# Substitutions in a nanobody against a putative bacterial transcriptional regulator

Target, a putative transcriptional regulator from bacteria (possibly a single domain): MIDLVFGRWTTPVLWVLNHHGKLRFTEVQKLLPDCTPKVLTQRLRQLEADGLVTRTYYAEMPPRVEYESTELARTLIPVFNALADWSDQHLAEVLAARAAYQGD

Starting nanobody, numbered sequentially rather than by an antibody scheme: EVQLLESGGGLVQPGGSLRLSCAASGFNFEYDVMSWVRQAPGKGPEWVSGIKIRSGRTYYADSVKGRFTISRDNSKNTLYLQMNSLRAEDTAVYYCAREFEHGLFLTEEYRGQGTLVTVSS

In silico complex, binder last:
Amino acid sequence: MIDLVFGRWTTPVLWVLNHHGKLRFTEVQKLLPDCTPKVLTQRLRQLEADGLVTRTYYAEMPPRVEYESTELARTLIPVFNALADWSDQHLAEVLAARAAYQGD
Amino acid sequence: EVQLLESGGGLVQPGGSLRLSCAASGFNFEYDVMSWVRQAPGKGPEWVSGIKIRSGRTYYADSVKGRFTISRDNSKNTLYLQMNSLRAEDTAVYYCAREFEHGLFLTEEYRGQGTLVTVSS
């Protein structure tokens, strides 16, 4: 259940679409440059199948495909905002702990 | 291939200033959290400062607040640390670190080879 919306590339894709609106595949890649095309495709398909993303095909010259979060996915915005607020308040503490652990 | 190259270290007297640079290559650091971490001789690593590159939001360890300023130049993929009012206890090897962020998470960390800062009379 929690893995539906929380995962290495699931949460970042939802975040990007919730905050940027309609995007082409390449525009999502620019915002998530470390995500490989294969993984991004898999995550977008999973999110579409789960009702969190809509894929829209425009029969234009050349053809255009856009991705957008659904109304259901946008109900997660307050949850993501709460996590972002926590991050903004506690990032220094996390980074300090991480550095100390890397003492190997 | 991710590479981080620190520079700008050297010998400086107490009260002096130095500016460290970190040239990043092999990734677009715009979406990351970047840090400075230092390691004094015989001591464990200590986090110094961090920045969320996209927003510009900055964070500092209490030991350096008011004296050090982290900044970046996104057009040059370069991170900076301006160090003022240097003290003997600031003597350390300073490392640039990539704190990889996916939306709300820090997932990976990479460090460069470091640059030595010596604060001595």

All structures, and every gain, loss or lack of change described here, were computed rather than measured.

## Tyr31 to Trp, Arg57 to Tyr, Glu99 to Gln

In the starting nanobody, the initial reference, Tyr31 (CDR1) lay against target Leu31 and Pro33, and Arg57 (CDR2) against target Asp88. Glu99 (CDR3) touched target Leu95 and formed a salt bridge with target Arg98. With a larger ring and both charges removed, predicted binding was reduced. The candidate could not be placed reliably on the target, leaving the cause open.

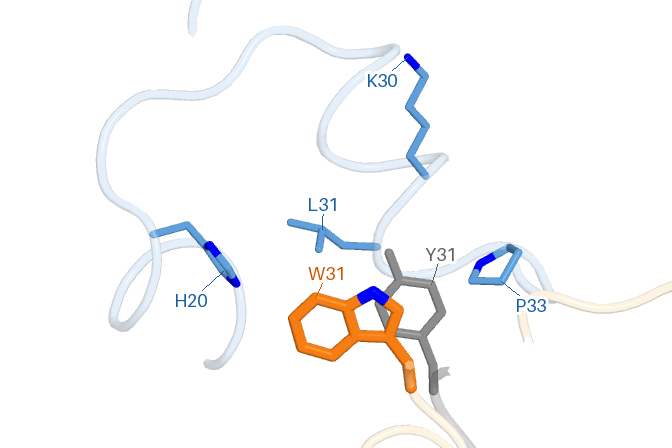
Tyr31 to Trp near target Leu31 and Pro33, with the old side chain gray, the new one orange and target residues blue. Each close-up shows one of several predicted models, with close polar atoms joined by dashes; the text goes by what most predictions agree on, which may be fewer bonds.

## Tyr59 to Trp, Thr107 to Arg

Tyr59 in CDR2 hydrogen-bonded to the backbone of target Asp88 and rested on Leu91 and Ala92, while Thr107 in CDR3 only grazed target Arg98. Predicted affinity fell sharply when both were enlarged. No dependable pose emerged, though crowding at the tyrosine's site or repulsion between the arginines was plausible.

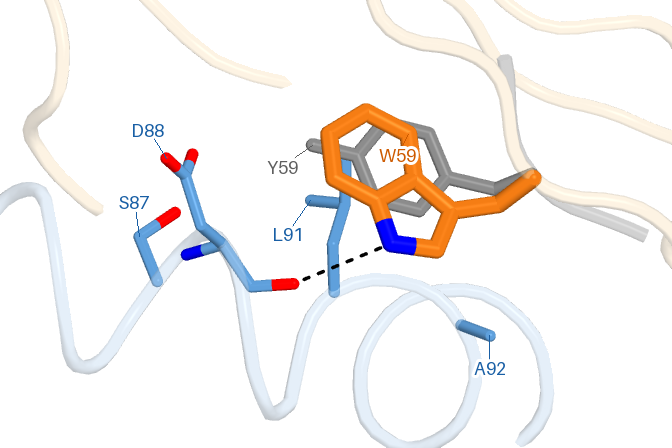
Tyr59 to Trp beside target Asp88, Leu91 and Ala92.

## Leu106 to Met, Glu109 to Asp

Both substitutions were conservative changes in CDR3. Leu106 contacted target Leu91 and Leu95, and its backbone hydrogen-bonded to target Arg98, which binder Glu109 also touched. The candidate was predicted to bind more weakly. Its placement was uncertain, so contacts offered no explanation.

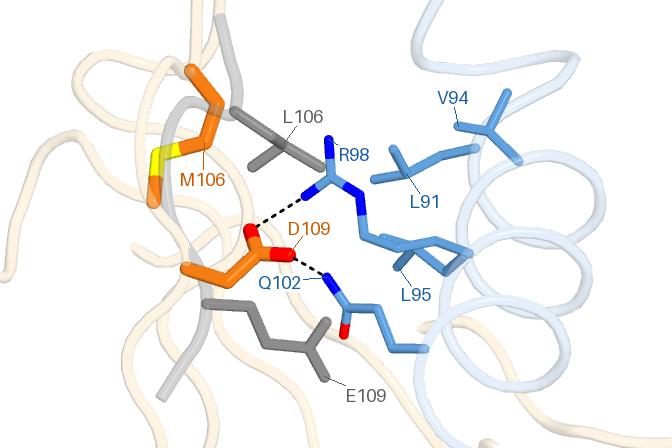
Leu106 to Met and Glu109 to Asp, with target Leu91, Leu95 and Arg98.

## Tyr31 to Leu, Phe100 to Tyr

This candidate removed the CDR1 ring that met target Leu31 and Pro33, and added a hydroxyl to CDR3 Phe100, which leaned on target Trp9 and Asp34. The modelled interface deteriorated, with no clear binding geometry. Burying a hydroxyl can be costly, but either substitution could have been responsible.

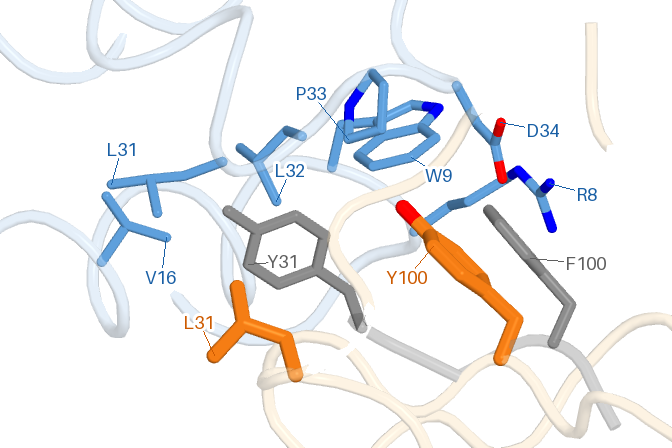
Phe100 to Tyr and Tyr31 to Leu, with target Trp9, Leu31, Pro33 and Asp34.

## Arg98 to Trp, Glu99 to Gln

In CDR3, binder Arg98 formed a salt bridge with target Asp34, while Glu99 paired with the target's own Arg98 and touched its Leu95. Neutralizing both reduced predicted binding.

Binder Trp98 found no lasting contact, and Gln99 only brushed its former partners. As the pose shifted, binder Tyr31 left target Leu31 for Trp15 and His20, and framework Pro45 reached target Gln102. These gains apparently did not offset losing the salt bridges together.

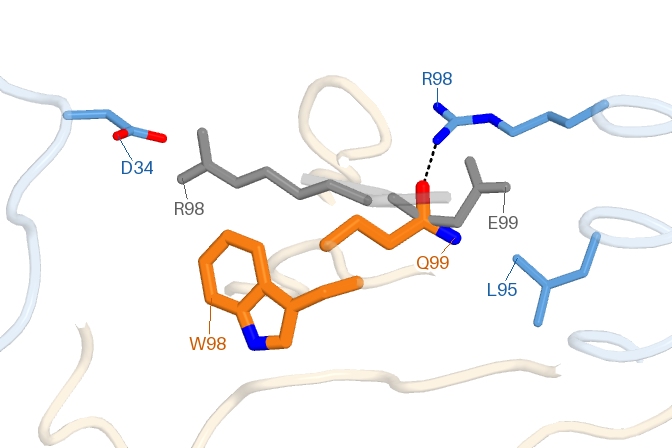
Glu99 to Gln and Arg98 to Trp, with target Asp34, Leu95 and Arg98.

## Val33 to Trp, Gly103 to Phe, Leu106 to Asp

Val33 (CDR1) and Leu106 (CDR3) shared target Leu91, with Leu106 also meeting target Leu95 and Arg98. Gly103 (CDR3) scarcely reached target Pro12. Predicted affinity fell steeply. No pose was trustworthy, but a carboxylate beside the target's leucines would be unfavorable, and the added rings may have contributed.

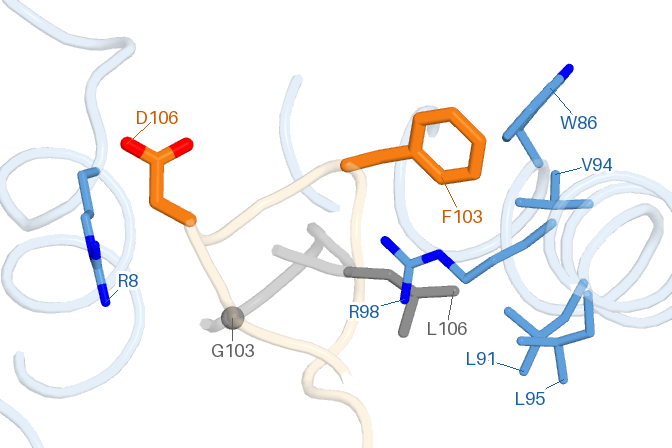
Leu106 to Asp and Gly103 to Phe, laid onto the reference pose, near target Trp86, Leu91 and Leu95.

## Arg54 to Phe, Leu106 to Ile

Arg54 in CDR2 made only glancing contact with target His20, whereas CDR3 Leu106 sat against the target helix at Leu91 and Leu95. Predicted binding was reduced, and the new contacts were unresolved. Isoleucine branches closer to the backbone than leucine and may have fitted less well, although its effect was not isolated.

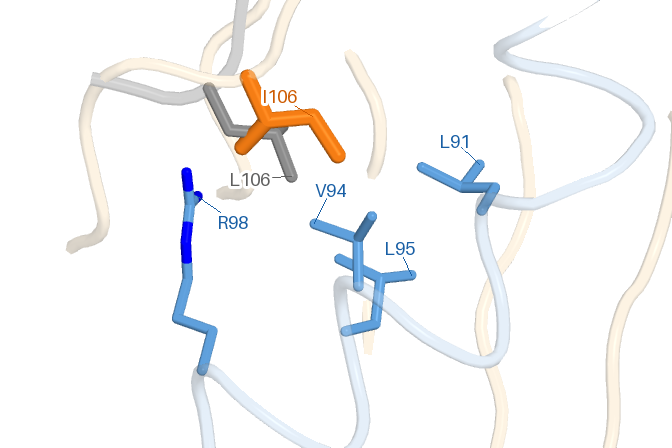
Leu106 to Ile beside target Leu91, Val94, Leu95 and Arg98.

## Ser35 to Asn, Leu106 to Ile

The same isoleucine was here combined with a change at CDR1 Ser35, which lay just within reach of target Leu95. This candidate was predicted to bind far more weakly and lacked a reliable pose. The steeper loss suggested that Asn35 was less well tolerated than Phe54 alongside Ile106, perhaps for lack of room.

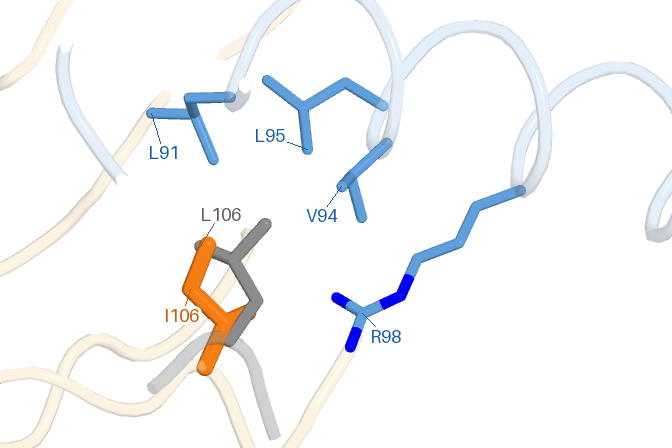
Leu106 to Ile in this candidate, with target Leu91 and Leu95.

## Arg57 to Ile, Phe100 to Gly, Gly103 to Ile

Binder Arg57 contacted target Asp88, Phe100 covered target Trp9 and Asp34, and Gly103 skimmed target Pro12. Predicted binding was essentially unchanged, and the starting design remained the reference.

Ile57 hardly met target Asp88 and Gly100 held no steady contact, but Ile103 settled against target Trp15. Binder His102 lost target Trp9 and Pro12, while binder Phe105 picked up that proline. The new hydrophobic contacts may have balanced the losses.

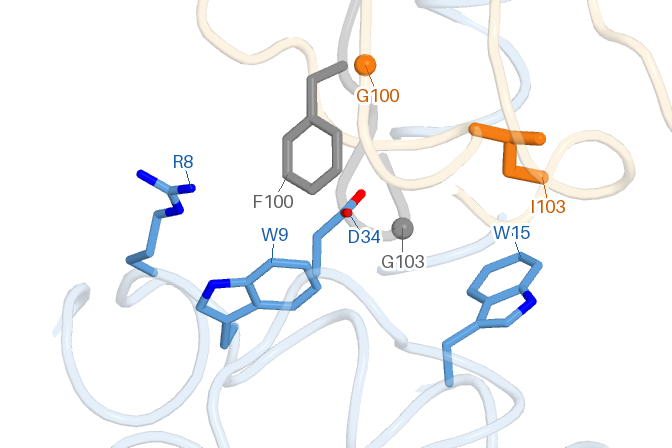
Phe100 to Gly and Gly103 to Ile, with target Trp9, Trp15 and Asp34.

## Arg57 to Lys, Glu99 to Tyr, Glu109 to Gly

Lysine preserved the CDR2 charge beside target Asp88. The other substitutions removed CDR3 glutamates that met target Arg98, Glu99 through a salt bridge and Glu109 through packing. Predicted affinity fell. Without a credible pose, the loss could not be traced to any one substitution.

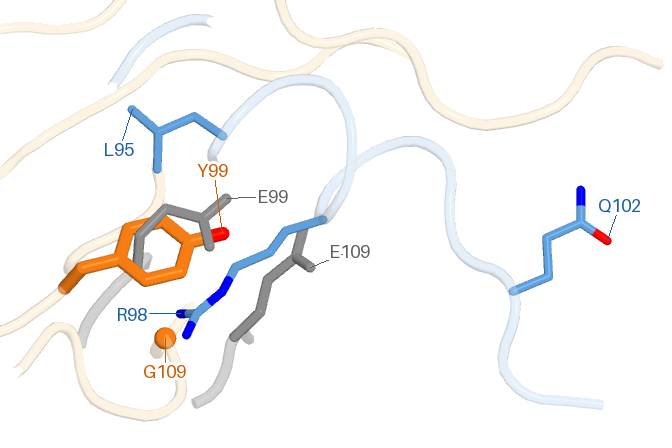
Glu99 to Tyr and Glu109 to Gly near target Leu95, Arg98 and Gln102.

## Phe100 to Tyr, Thr107 to Phe

Within CDR3, Phe100 rested on target Trp9 and Asp34, and Thr107 lightly touched target Arg98. The modelled interface deteriorated, and its arrangement was uncertain. Tyr100 had now appeared in two weaker candidates, hinting that its hydroxyl was unwelcome, though it was never tested alone.

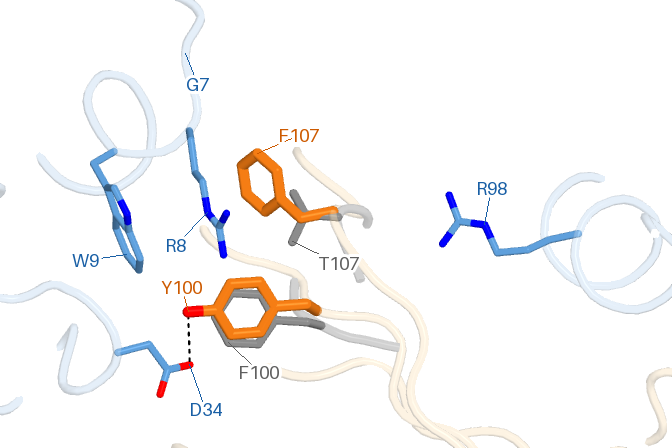
Phe100 to Tyr and Thr107 to Phe, with target Trp9, Asp34 and Arg98.

## Arg57 to Tyr, Leu104 to Trp, Leu106 to Glu

Leu104 in CDR3 occupied a hydrophobic patch formed by target Trp15, Phe80, Leu83 and Ala84. Binder Leu106 lay on target Leu91 and Leu95, and Arg57 on target Asp88. Predicted binding was greatly reduced. No firm placement was found, but excess bulk at the patch and a charge against the leucines were plausible causes.

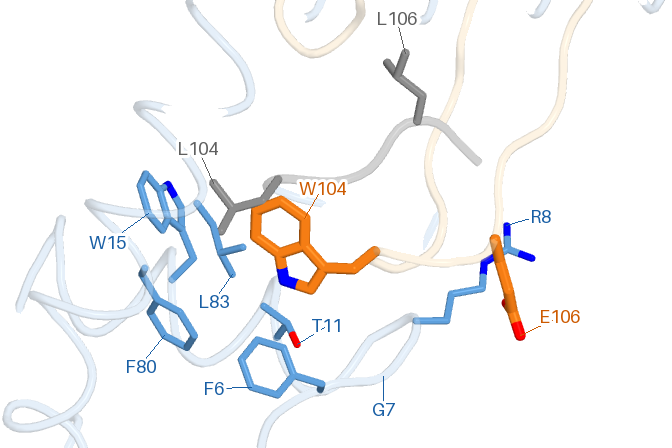
Leu104 to Trp and Leu106 to Glu, superimposed on the reference pose, with target Arg8, Trp15, Phe80 and Leu83.

## Glu99 to Lys, Leu104 to Val

These CDR3 substitutions reversed the charge facing target Arg98 and shortened the leucine on the target's Trp15 and Phe80 patch. A large fall in predicted affinity followed. Charge repulsion and a poorly filled patch could both have mattered, although the pose was too uncertain to show either.

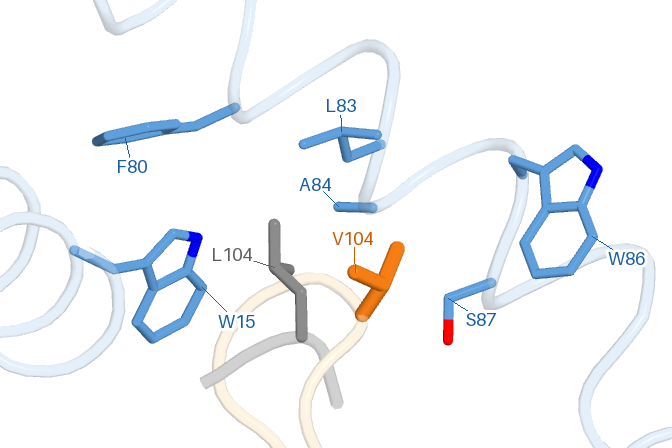
Leu104 to Val among target Trp15, Phe80, Leu83 and Ala84.

## Glu99 to Tyr, His102 to Ile, Gly103 to Leu

This candidate made CDR3 more hydrophobic. Glu99 had engaged target Leu95 and Arg98, His102 had touched target Trp9 and Pro12, and Gly103 had only grazed that proline. Predicted binding improved, and the candidate became the reference, carrying all three substitutions forward.

In a shifted pose, Leu103 reached target Thr11, Trp15, Phe80, Leu83 and Ala84, and Ile102 lay against target Pro12 and Trp15. Tyr99 kept target Leu95 but gave up the salt bridge. In CDR1, Phe29 gained target Pro33, and Tyr31 both packed against and hydrogen-bonded to target Trp15. Better burial of the surface around that tryptophan probably helped, though no single substitution could be credited.

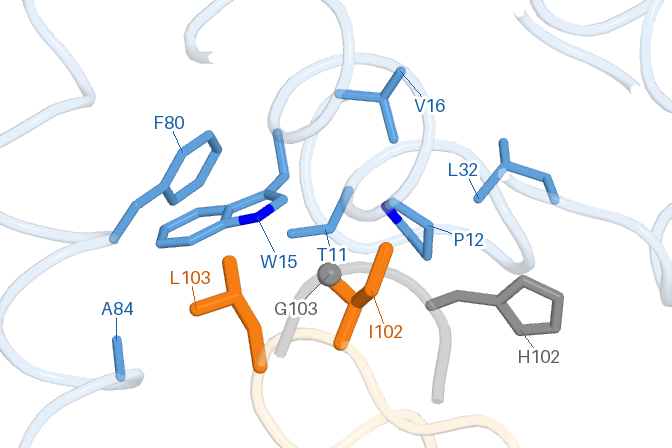
His102 to Ile and Gly103 to Leu, with the old binder laid onto the new pose, near target Pro12, Trp15 and Phe80.

## Lys52 to Thr, Glu101 to Gln, Thr107 to Arg

In the new reference, Lys52 (CDR2) formed a salt bridge with target Asp88, touched Leu91 and, like Glu101 (CDR3), hydrogen-bonded to target Ser87. Binder Thr107 now contacted target Trp9 and hydrogen-bonded to target Asp34 and, through the backbone, Arg98. The candidate was predicted to bind much more weakly and was not kept. Its pose was unresolved, but disruption of these polar contacts was a likely cause.

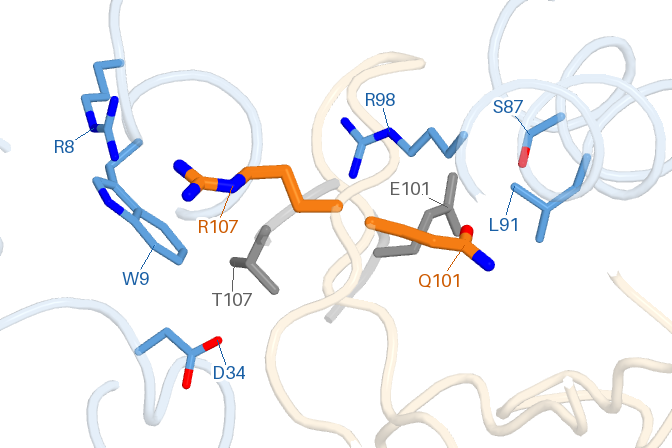
Thr107 to Arg and Glu101 to Gln, laid onto the reference pose, with target Trp9, Asp34, Ser87 and Arg98.

## Phe29 to Ser, Phe100 to Leu

Phe29 in CDR1 touched target Pro33, and Phe100 in CDR3 lay against target Trp9, Leu32 and Pro33. With both rings replaced, predicted affinity rose, and this candidate became the reference.

Ser29 retained target Pro33, added contact with Leu31 and hydrogen-bonded to that residue's backbone. Leu100 kept the phenylalanine's partners and added target Asp34, while binder Lys52 lost its hydrogen bond to target Ser87. The smaller side chains may have fitted this target loop more closely, but their contributions were not separated.

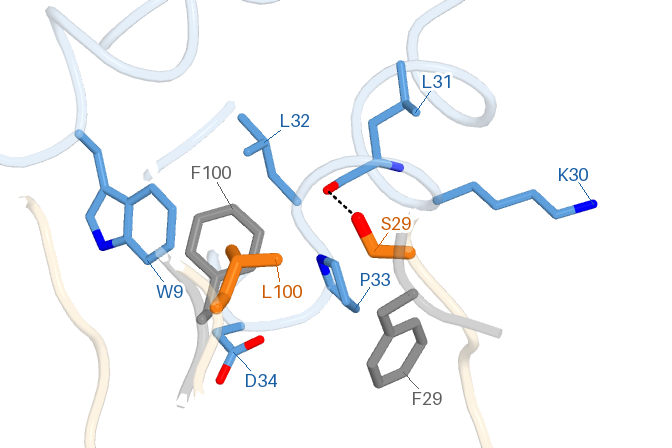
Phe100 to Leu and Phe29 to Ser, with target Trp9 and Leu31 through Asp34.

## The resulting nanobody

The best design combined Phe29 to Ser, Glu99 to Tyr, Phe100 to Leu, His102 to Ile and Gly103 to Leu. It was predicted to bind far more tightly than the start, and its interface was modelled with moderate confidence.

Final sequence: EVQLLESGGGLVQPGGSLRLSCAASGFNSEYDVMSWVRQAPGKGPEWVSGIKIRSGRTYYADSVKGRFTISRDNSKNTLYLQMNSLRAEDTAVYYCARYLEILLFLTEEYRGQGTLVTVSS

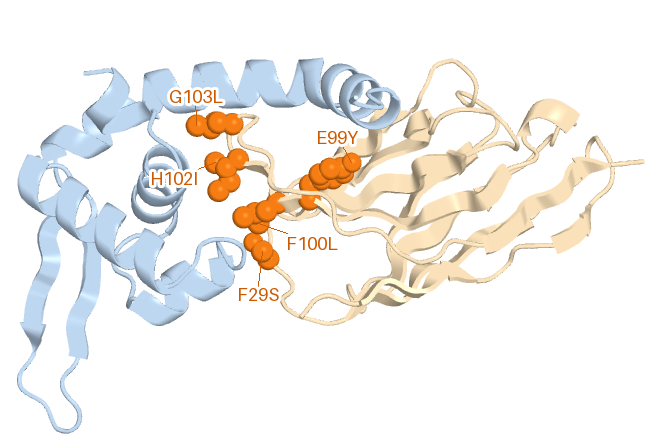
The whole complex, with the target pale blue, the binder pale orange and side chains differing from the start as orange spheres.

## What the predictions favored

The predictions favored aliphatic CDR3 side chains: Leu103 on the target's Trp15, Phe80, Leu83 and Ala84 patch, Ile102 on target Pro12 and Trp15, and Leu100 against target Trp9 and the Pro33 loop. Binder Leu104, originally on that patch, ended beside target Trp86 and Ser87. The target helix bearing Leu91 and Leu95 was covered by nonpolar and aromatic groups from binder Val33, Trp47, Tyr59, Tyr99 and Leu106.

The favored design also supplied polar partners. Binder Lys52 and Arg98 offered positive charges to target Asp88 and Asp34, respectively. Hydrogen bonds linked binder Ser29 to the target Leu31 backbone, Tyr31 to target Trp15 and His20, Glu101 to target Ser87, and Thr107 to target Asp34.

Because substitutions always came in groups, the cautions remained tentative. The predictions disfavored candidates that replaced binder Leu106, including with an acid, resized Leu104, or placed tyrosine at 100 or a bulky residue at 107. They also disfavored changing the polar contacts of Lys52, Glu101 and Thr107 together.